Student: The target is a bacterial acyl carrier protein: MNKKVEELIRIVLENRGKRSDIPIHSESHLRDDLGMDSLDLAELTVRIEAEYDVDVFADGIVSTVGEIEKKLS

The starting nanobody, numbered sequentially along its chain, is: QVQLVESGGGLVQAGGSLRLSCAASGFTISKNYMAWYRQAPGKEREWVAAIGKGDRLIKYADSVKGRFTISRDNAKNTVYLQMNSLKPEDTAVYYCYVLYSNQYWGQGTQVTVSA

Here is the predicted structure of the unmutated complex.
């Protein structure tokens, strides 16, 4: 589990006033498990790009934390 | 010391424009995630726009897309939010934000859009 990706997800959730202390695993679905909507995902992608120089949604739909992590390795 | 100071808010008629500025000190803005948020009375804080490292990735909330433009001037270490075609629904305190070593927020600048 990538700790920086987890940190960014928690920041997005917290800044949107959502519960941010939930379990986050590579198997976690961004929408269904973590409650992220399209606005949350837009915020997340810019934060990840700022850290890693990668736009994780550039090549298609990403549904899970693990899919994000795969694009960063 | 990381500091963010917003300016450029005010009262404007619907359909008008404003340009917000966020002067940053204590870090170089070009390498950091920077964003604008807003909060209307009685509402949750809303992410509005963000700009990534080197201006490569820019995203907007759907409610402002096509009307607002985020940009930065690295020479002035300043982030801008150009707000065009303003609506009463855009009335809020607007906050500048950076994720650097930690999260930092500006004090906010009030934008009021009258009908």
């Amino acid at each position: 589990m990538n700790k920086k990706v987890e940190e960014l997800i928690r920041i997005v959730l917290e800044n949107r006033g959502k519960r941010s202390d939930i379990p986050i695993h590579s198997e976690s679905h961004l929408r269904d498990d973590l409650g992220m909507d399209s606005l949350d995902l837009a915020e997340l992608t810019v934060r990840i790009e700022a850290e890693y120089d990668v736009d994780v949604f550039a090549d298609g739909i990403v549904s899970t934390v693990g899919e994000i992590e795969k694009k960063l390795s | 010391q990381v500091q963010l100071v917003e300016s450029g808010g005010g009262l404007v008629q619907a359909g008008g424009s404003l340009r917000l500025s966020c002067a940053a000190s204590g870090f170089t803005i070009s390498k950091n995630y920077m964003a604008w948020y807003r909060q209307a009375p009685g509402k949750e804080r809303e992410w509005v726009a963000a700009i990534g490292k080197g201006d490569r990735l820019i995203k907007y909330a759907d409610s402002v897309k096509g009307r607002f433009t985020i940009s930065r001037d690295n020479a002035k270490n300043t982030v801008y939010l150009q707000m065009n075609s303003l609506k009463p629904e855009d009335t809020a305190v607007y906050y500048c934000y950076v994720l650097y070593s930690n999260q930092y927020w500006g004090q906010g600048t009030q934008v009021t859009v009258s009908a």

All structures and binding outcomes here are predictions, with no measured affinities behind them.

What happens with R56K and K59V in CDR2, plus Q103Y in CDR3?

Tutor: Predicted affinity falls sharply. Originally, the binder's R56 forms salt bridges with target E49 and D53, its K59 rests against target T45 and V46, and its Q103 touches target I11 and hydrogen-bonds to N15. The variant cannot be placed reliably, and no single edit can be blamed.

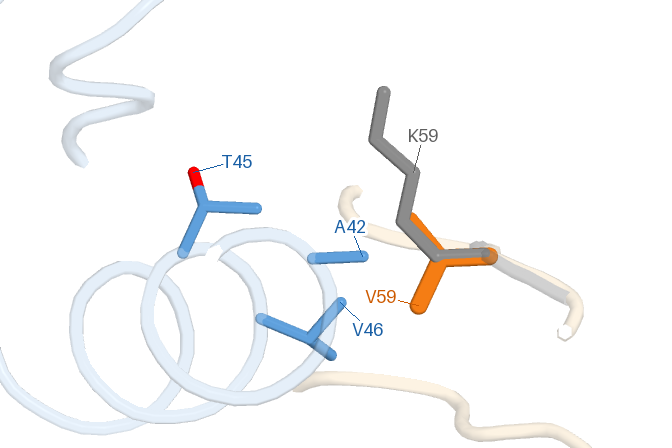
K59V overlaid on the earlier pose, with the old side chain gray, the new one orange, and target A42, T45 and V46 blue. Only one of the repeated predictions is pictured each time, with dashes for its possible hydrogen bonds; only those that persist from model to model count as bonds in the text.

Student: What about L57V alone, in CDR2?

Tutor: It is predicted to bind much more weakly. Leucine lies across target T45, V46, E49 and D55, whereas the valine design has no dependable pose. The shorter side chain probably cannot span that patch.

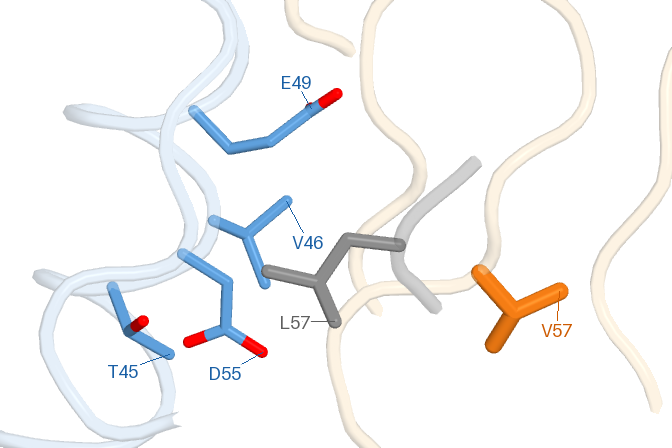
L57V overlaid on the earlier pose, beside target T45, V46, E49 and D55.

Student: And L57F with Q103Y?

Tutor: This ranks far worse, so the starting design remains the incumbent. Aromatic rings might fit poorly where leucine meets target V46 or glutamine meets target N15, but there is no trustworthy pose to check.

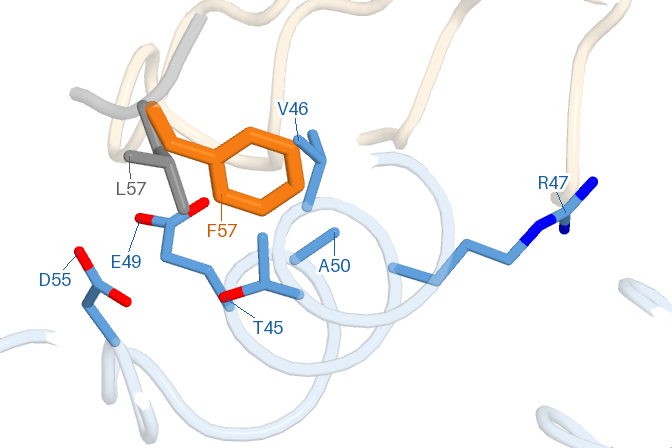
L57F overlaid on the earlier pose, near target V46, E49 and A50.

Student: How do L99Y and Y100N in CDR3 fare?

Tutor: Predicted affinity increases, and both edits carry forward. Leucine touches only target I11. Tyrosine keeps that contact, reaches L8, and hydrogen-bonds to K4 and E7 on the same helix, although the binder's R56 loses its salt bridge to target E49. Position 100 makes no lasting contact either way, so tyrosine's ring and hydroxyl are the likelier cause, though the edits are not separated.

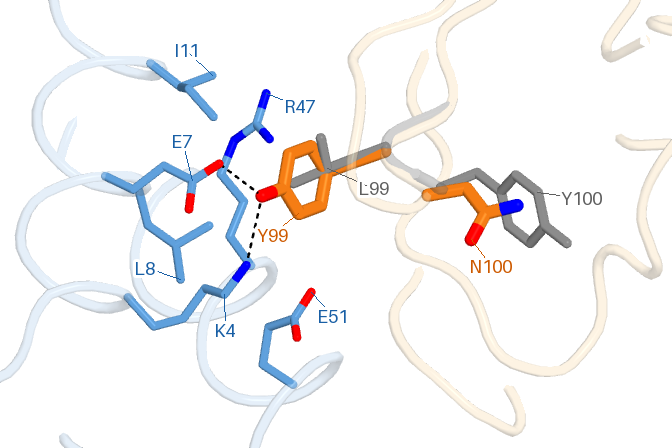
L99Y and Y100N, with target K4, E7, L8 and I11.

Student: What does L57F do by itself on this incumbent?

Tutor: Predicted affinity is lower. Phenylalanine meets the same target residues as leucine, and the framework gains contacts with target E43 and R16. However, hydrogen bonds disappear between the binder's K53 backbone and target E49, and between its Y99 and target K4. The bulkier ring may shift how the nanobody sits.

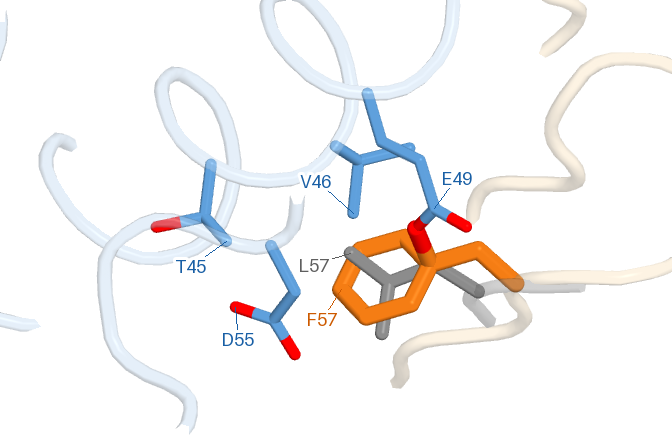
L57F beside target T45, V46, E49 and D55.

Student: And N32Y, in CDR1?

Tutor: Predicted affinity is essentially unchanged, and the incumbent stays. Neither side chain steadily engages the target. Target E49 regains its salt bridge with binder R56 but loses its hydrogen bond to the binder's K53 backbone, perhaps an even trade.

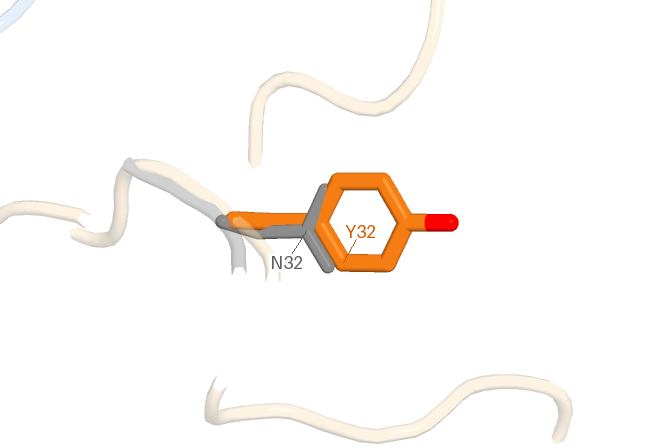
N32Y, with no target residue close enough to draw.

Student: Suppose N32Y comes with I29V in CDR1 and K53P in CDR2.

Tutor: That design is predicted to bind more tightly and becomes the incumbent. Proline still sits against target A50 but gives up lysine's salt bridge to D53 and backbone hydrogen bond to E49. Meanwhile, binder R56 engages target E49 through packing, a salt bridge and a hydrogen bond to its backbone. Proline may stiffen the loop helpfully, but V29 and Y32 could also contribute despite lacking steady contacts.

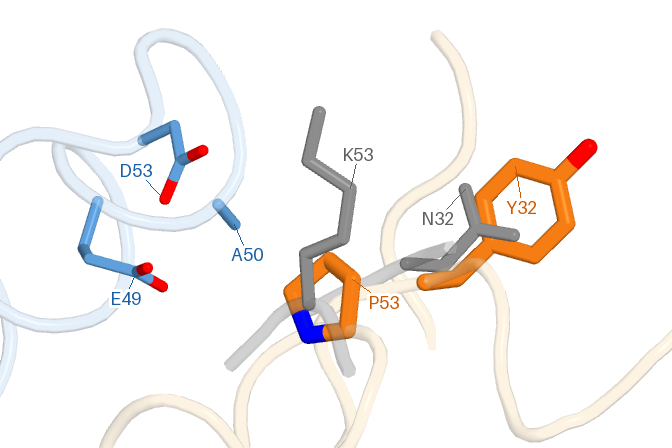
K53P and N32Y, with target E49, A50 and D53.

Student: What follows from Y99H?

Tutor: A large decrease in predicted affinity. Histidine hydrogen-bonds to target R47, abandoning tyrosine's bond to E7 and contact with I11, and some CDR2 contacts go too. The smaller, more polar ring seems unable to hold that part of the target.

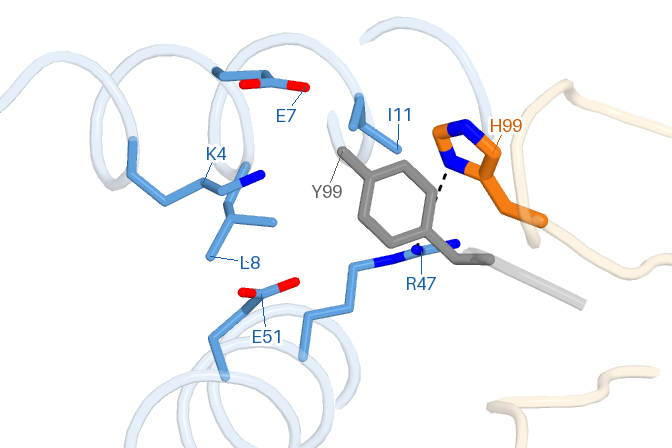
Y99H among target E7, I11 and R47.

Student: How about D55S in the binder's CDR2?

Tutor: It ranks worse. Neither residue makes a stable target contact, but binder R56 loses its hydrogen bond to the backbone of target E49. An indirect effect on loop shape is possible.

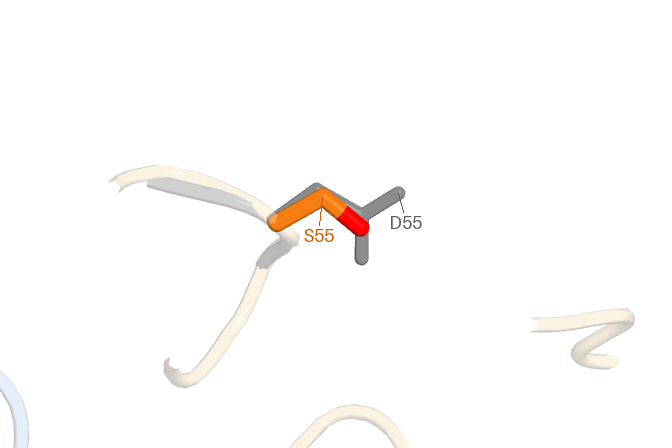
D55S, with no target residue within drawing range.

Student: And R56N together with Y99E?

Tutor: Predicted affinity falls. Asparagine retains none of arginine's contacts with target E49 and D53. Glutamate pairs with target R47, but loses the I11 contact and puts a negative charge near E7, tyrosine's former hydrogen-bond partner. Either edit could plausibly hurt beside these acidic residues.

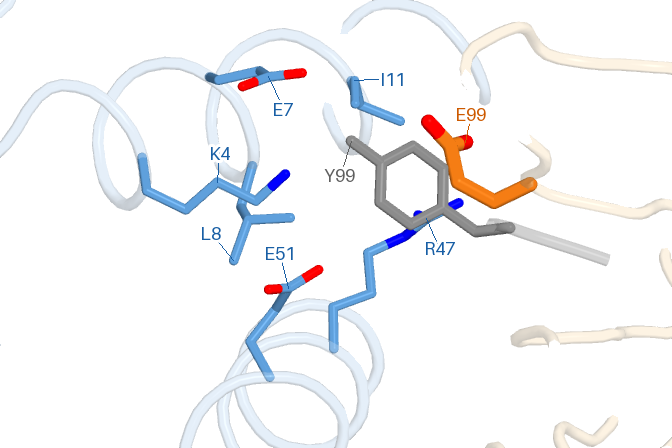
Y99E, with target E7, I11 and R47.

Student: What about R56E with the CDR3 edit Y97F?

Tutor: Predicted affinity is far lower, and no reliable pose emerges. Glutamate would presumably repel target E49 and D53, which arginine attracts, while phenylalanine lacks the hydroxyl for tyrosine's hydrogen bond to target R47. Their shares of the loss are unknown.

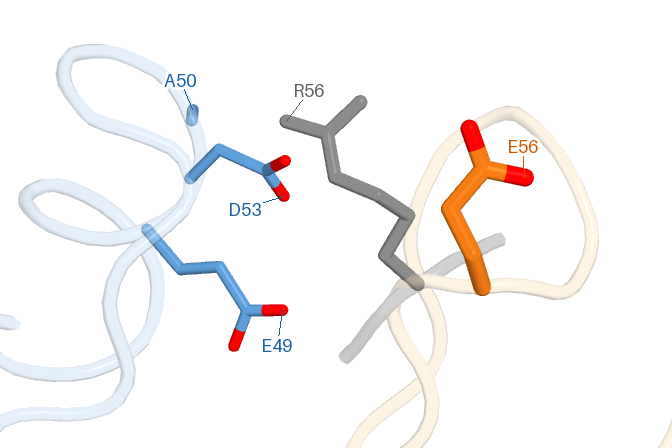
R56E near target E49, A50 and D53.

Student: How does P53M compare?

Tutor: It ranks about level, so the incumbent keeps proline. Methionine only grazes target A50, but binder Y33 picks up that contact. Other gains and losses may cancel, including a new salt bridge to target R16 and a lost hydrogen bond to the E49 backbone.

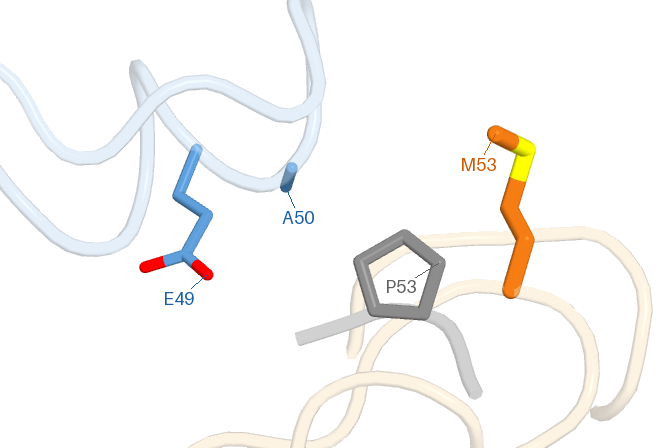
P53M beside target E49 and A50.

Student: And P53K, with S101G in CDR3?

Tutor: The pair is predicted to bind more weakly. Lysine trades proline's contact with target A50 for a salt bridge to D53, while binder R56 loses its packing and backbone bond with target E49. Glycine just brushes target E7, where serine has no steady contact. The lysine may unsettle R56, or the glycine may loosen CDR3.

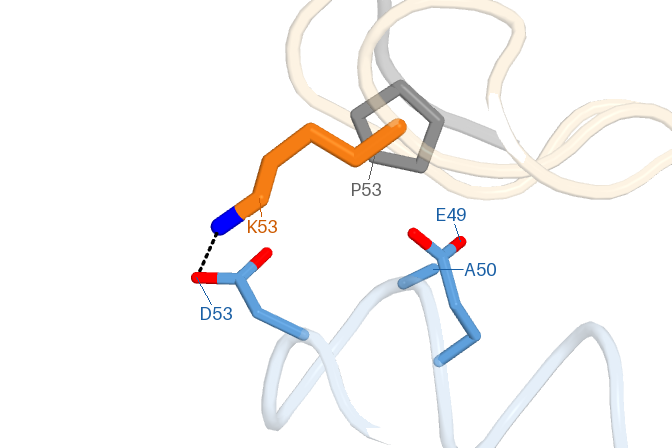
P53K, with target E49, A50 and D53.

Student: What do G54S in CDR2 and Y99L do?

Tutor: Predicted affinity decreases steeply. Leucine preserves the contact with target I11 but cannot hydrogen-bond to E7, consistent with a preference for tyrosine here. Binder position 54 has no lasting contact before or after, yet replacing its glycine could strain the loop, so both edits remain suspects.

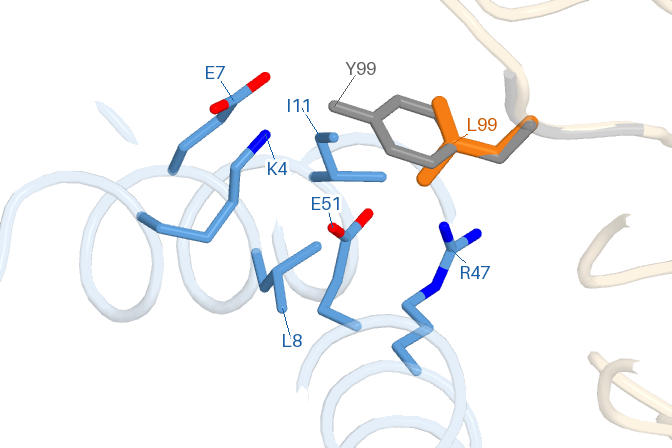
Y99L near target K4, E7, L8 and I11.

Student: How about P53F and R56K?

Tutor: This design ranks worse. Phenylalanine leans on target A50 as proline does. Lysine keeps the salt bridge to target D53 but drops arginine's contacts with E49, and binder Y37 separates from target N15. Charge alone may not replace arginine's broad, hydrogen-bonding tip, though the phenylalanine could also matter.

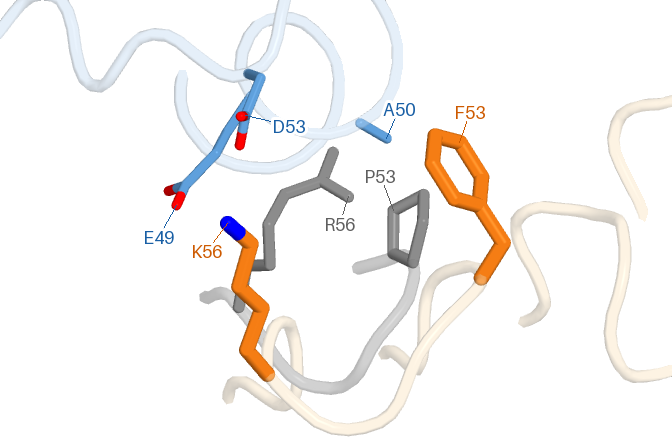
R56K and P53F beside target E49, A50 and D53.

Student: And G52Y, in CDR2?

Tutor: It is predicted to bind far more weakly, with no credible placement on the target. Glycine lies just within reach of target V46 and E49, so there is probably no room for a large ring.

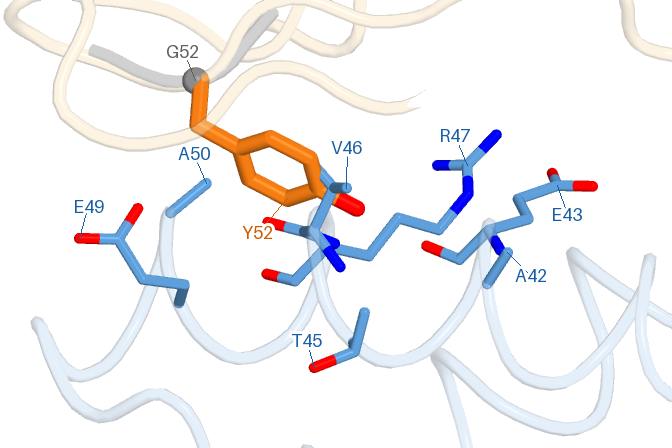
G52Y overlaid on the earlier pose, near target T45, V46, E49 and A50.

Student: What happens with K31N, in CDR1?

Tutor: Predicted affinity rises, making this the incumbent. Neither residue steadily touches the target. In the framework, E44 and the R45 backbone engage target R16, and the binder's Y37 settles against target E43. Binder R56 loses contacts with target E49, as does binder A50 with target V46. The same framework gains appear in designs that rank worse, so contacts do not fully explain this result.

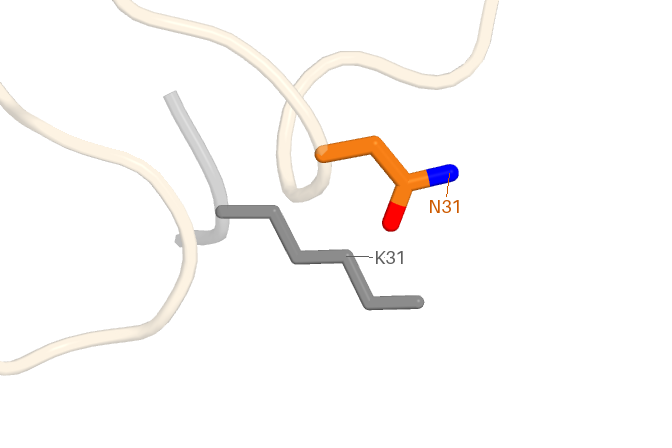
K31N, with no target residue near enough to show.

Student: And R56M with L57F?

Tutor: Predicted affinity is much lower. Methionine touches target D53 but cannot form arginine's salt bridge. Phenylalanine covers target V46, E49 and A50, just as leucine does. The missing charge probably costs something, but L57F alone is unfavorable in an earlier design, so both may contribute.

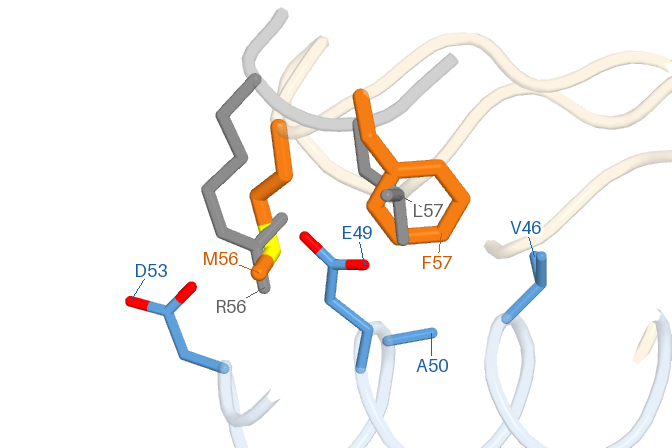
L57F and R56M, with target V46, E49, A50 and D53.

Student: What about Y97N?

Tutor: It ranks far worse. Tyrosine both lies against target R47 and hydrogen-bonds to it. Asparagine bonds to target N15 instead, and binder Q103 loses touch with target I11. A small polar side chain apparently cannot replace the ring and hydroxyl beside that arginine.

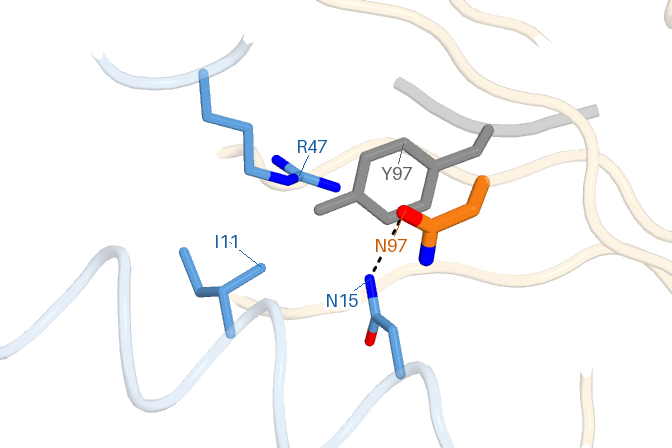
Y97N among target I11, N15 and R47.

Student: Which design is best overall?

Tutor: The one carrying I29V, K31N, N32Y, K53P, L99Y and Y100N. It ranks far better than the start, and its interface is modelled with confidence: QVQLVESGGGLVQAGGSLRLSCAASGFTVSNYYMAWYRQAPGKEREWVAAIGPGDRLIKYADSVKGRFTISRDNAKNTVYLQMNSLKPEDTAVYYCYVYNSNQYWGQGTQVTVSA

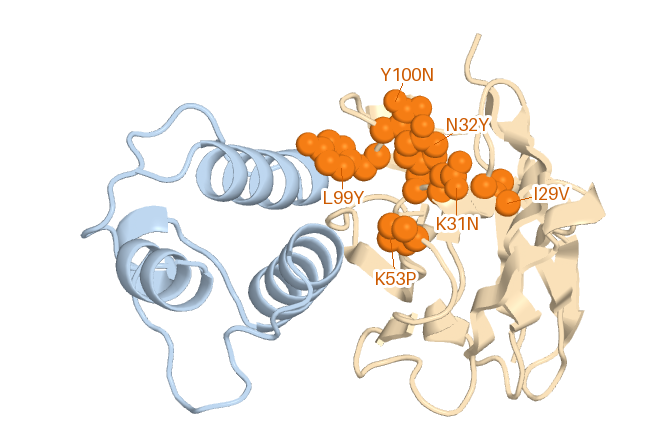
The final complex, with the target pale blue, the binder pale orange, and side chains that differ from the start as orange spheres.

Student: So what does this target want from a binder?

Tutor: The predictions favor tyrosines that combine packing with hydrogen bonds along its helices: binder Y99 against target K4, E7 and I11, binder Y97 against target R47, and framework Y37 against target N15, E43 and R47. Binder Q103 adds contacts with target I11 and N15.

Around target V46, they favor nonpolar cover, with leucine at binder position 57 preferred to valine or phenylalanine. The binder's Y33, W47 and K59 share that patch, although their individual importance is untested. Charges are complementary too, with binder R56 facing target D53 and binder E44 facing target R16. In CDR2, position 52 appears to need glycine's small size, while 53 accepts proline or methionine.

The predictions disfavor bulk at binder position 52 and replacing the tyrosine at 97 or 99. Every design that gives up R56 also ranks worse, though always alongside other edits. Even loop positions without steady contacts, such as the binder's 31 and 55, can shift predicted affinity and deserve care.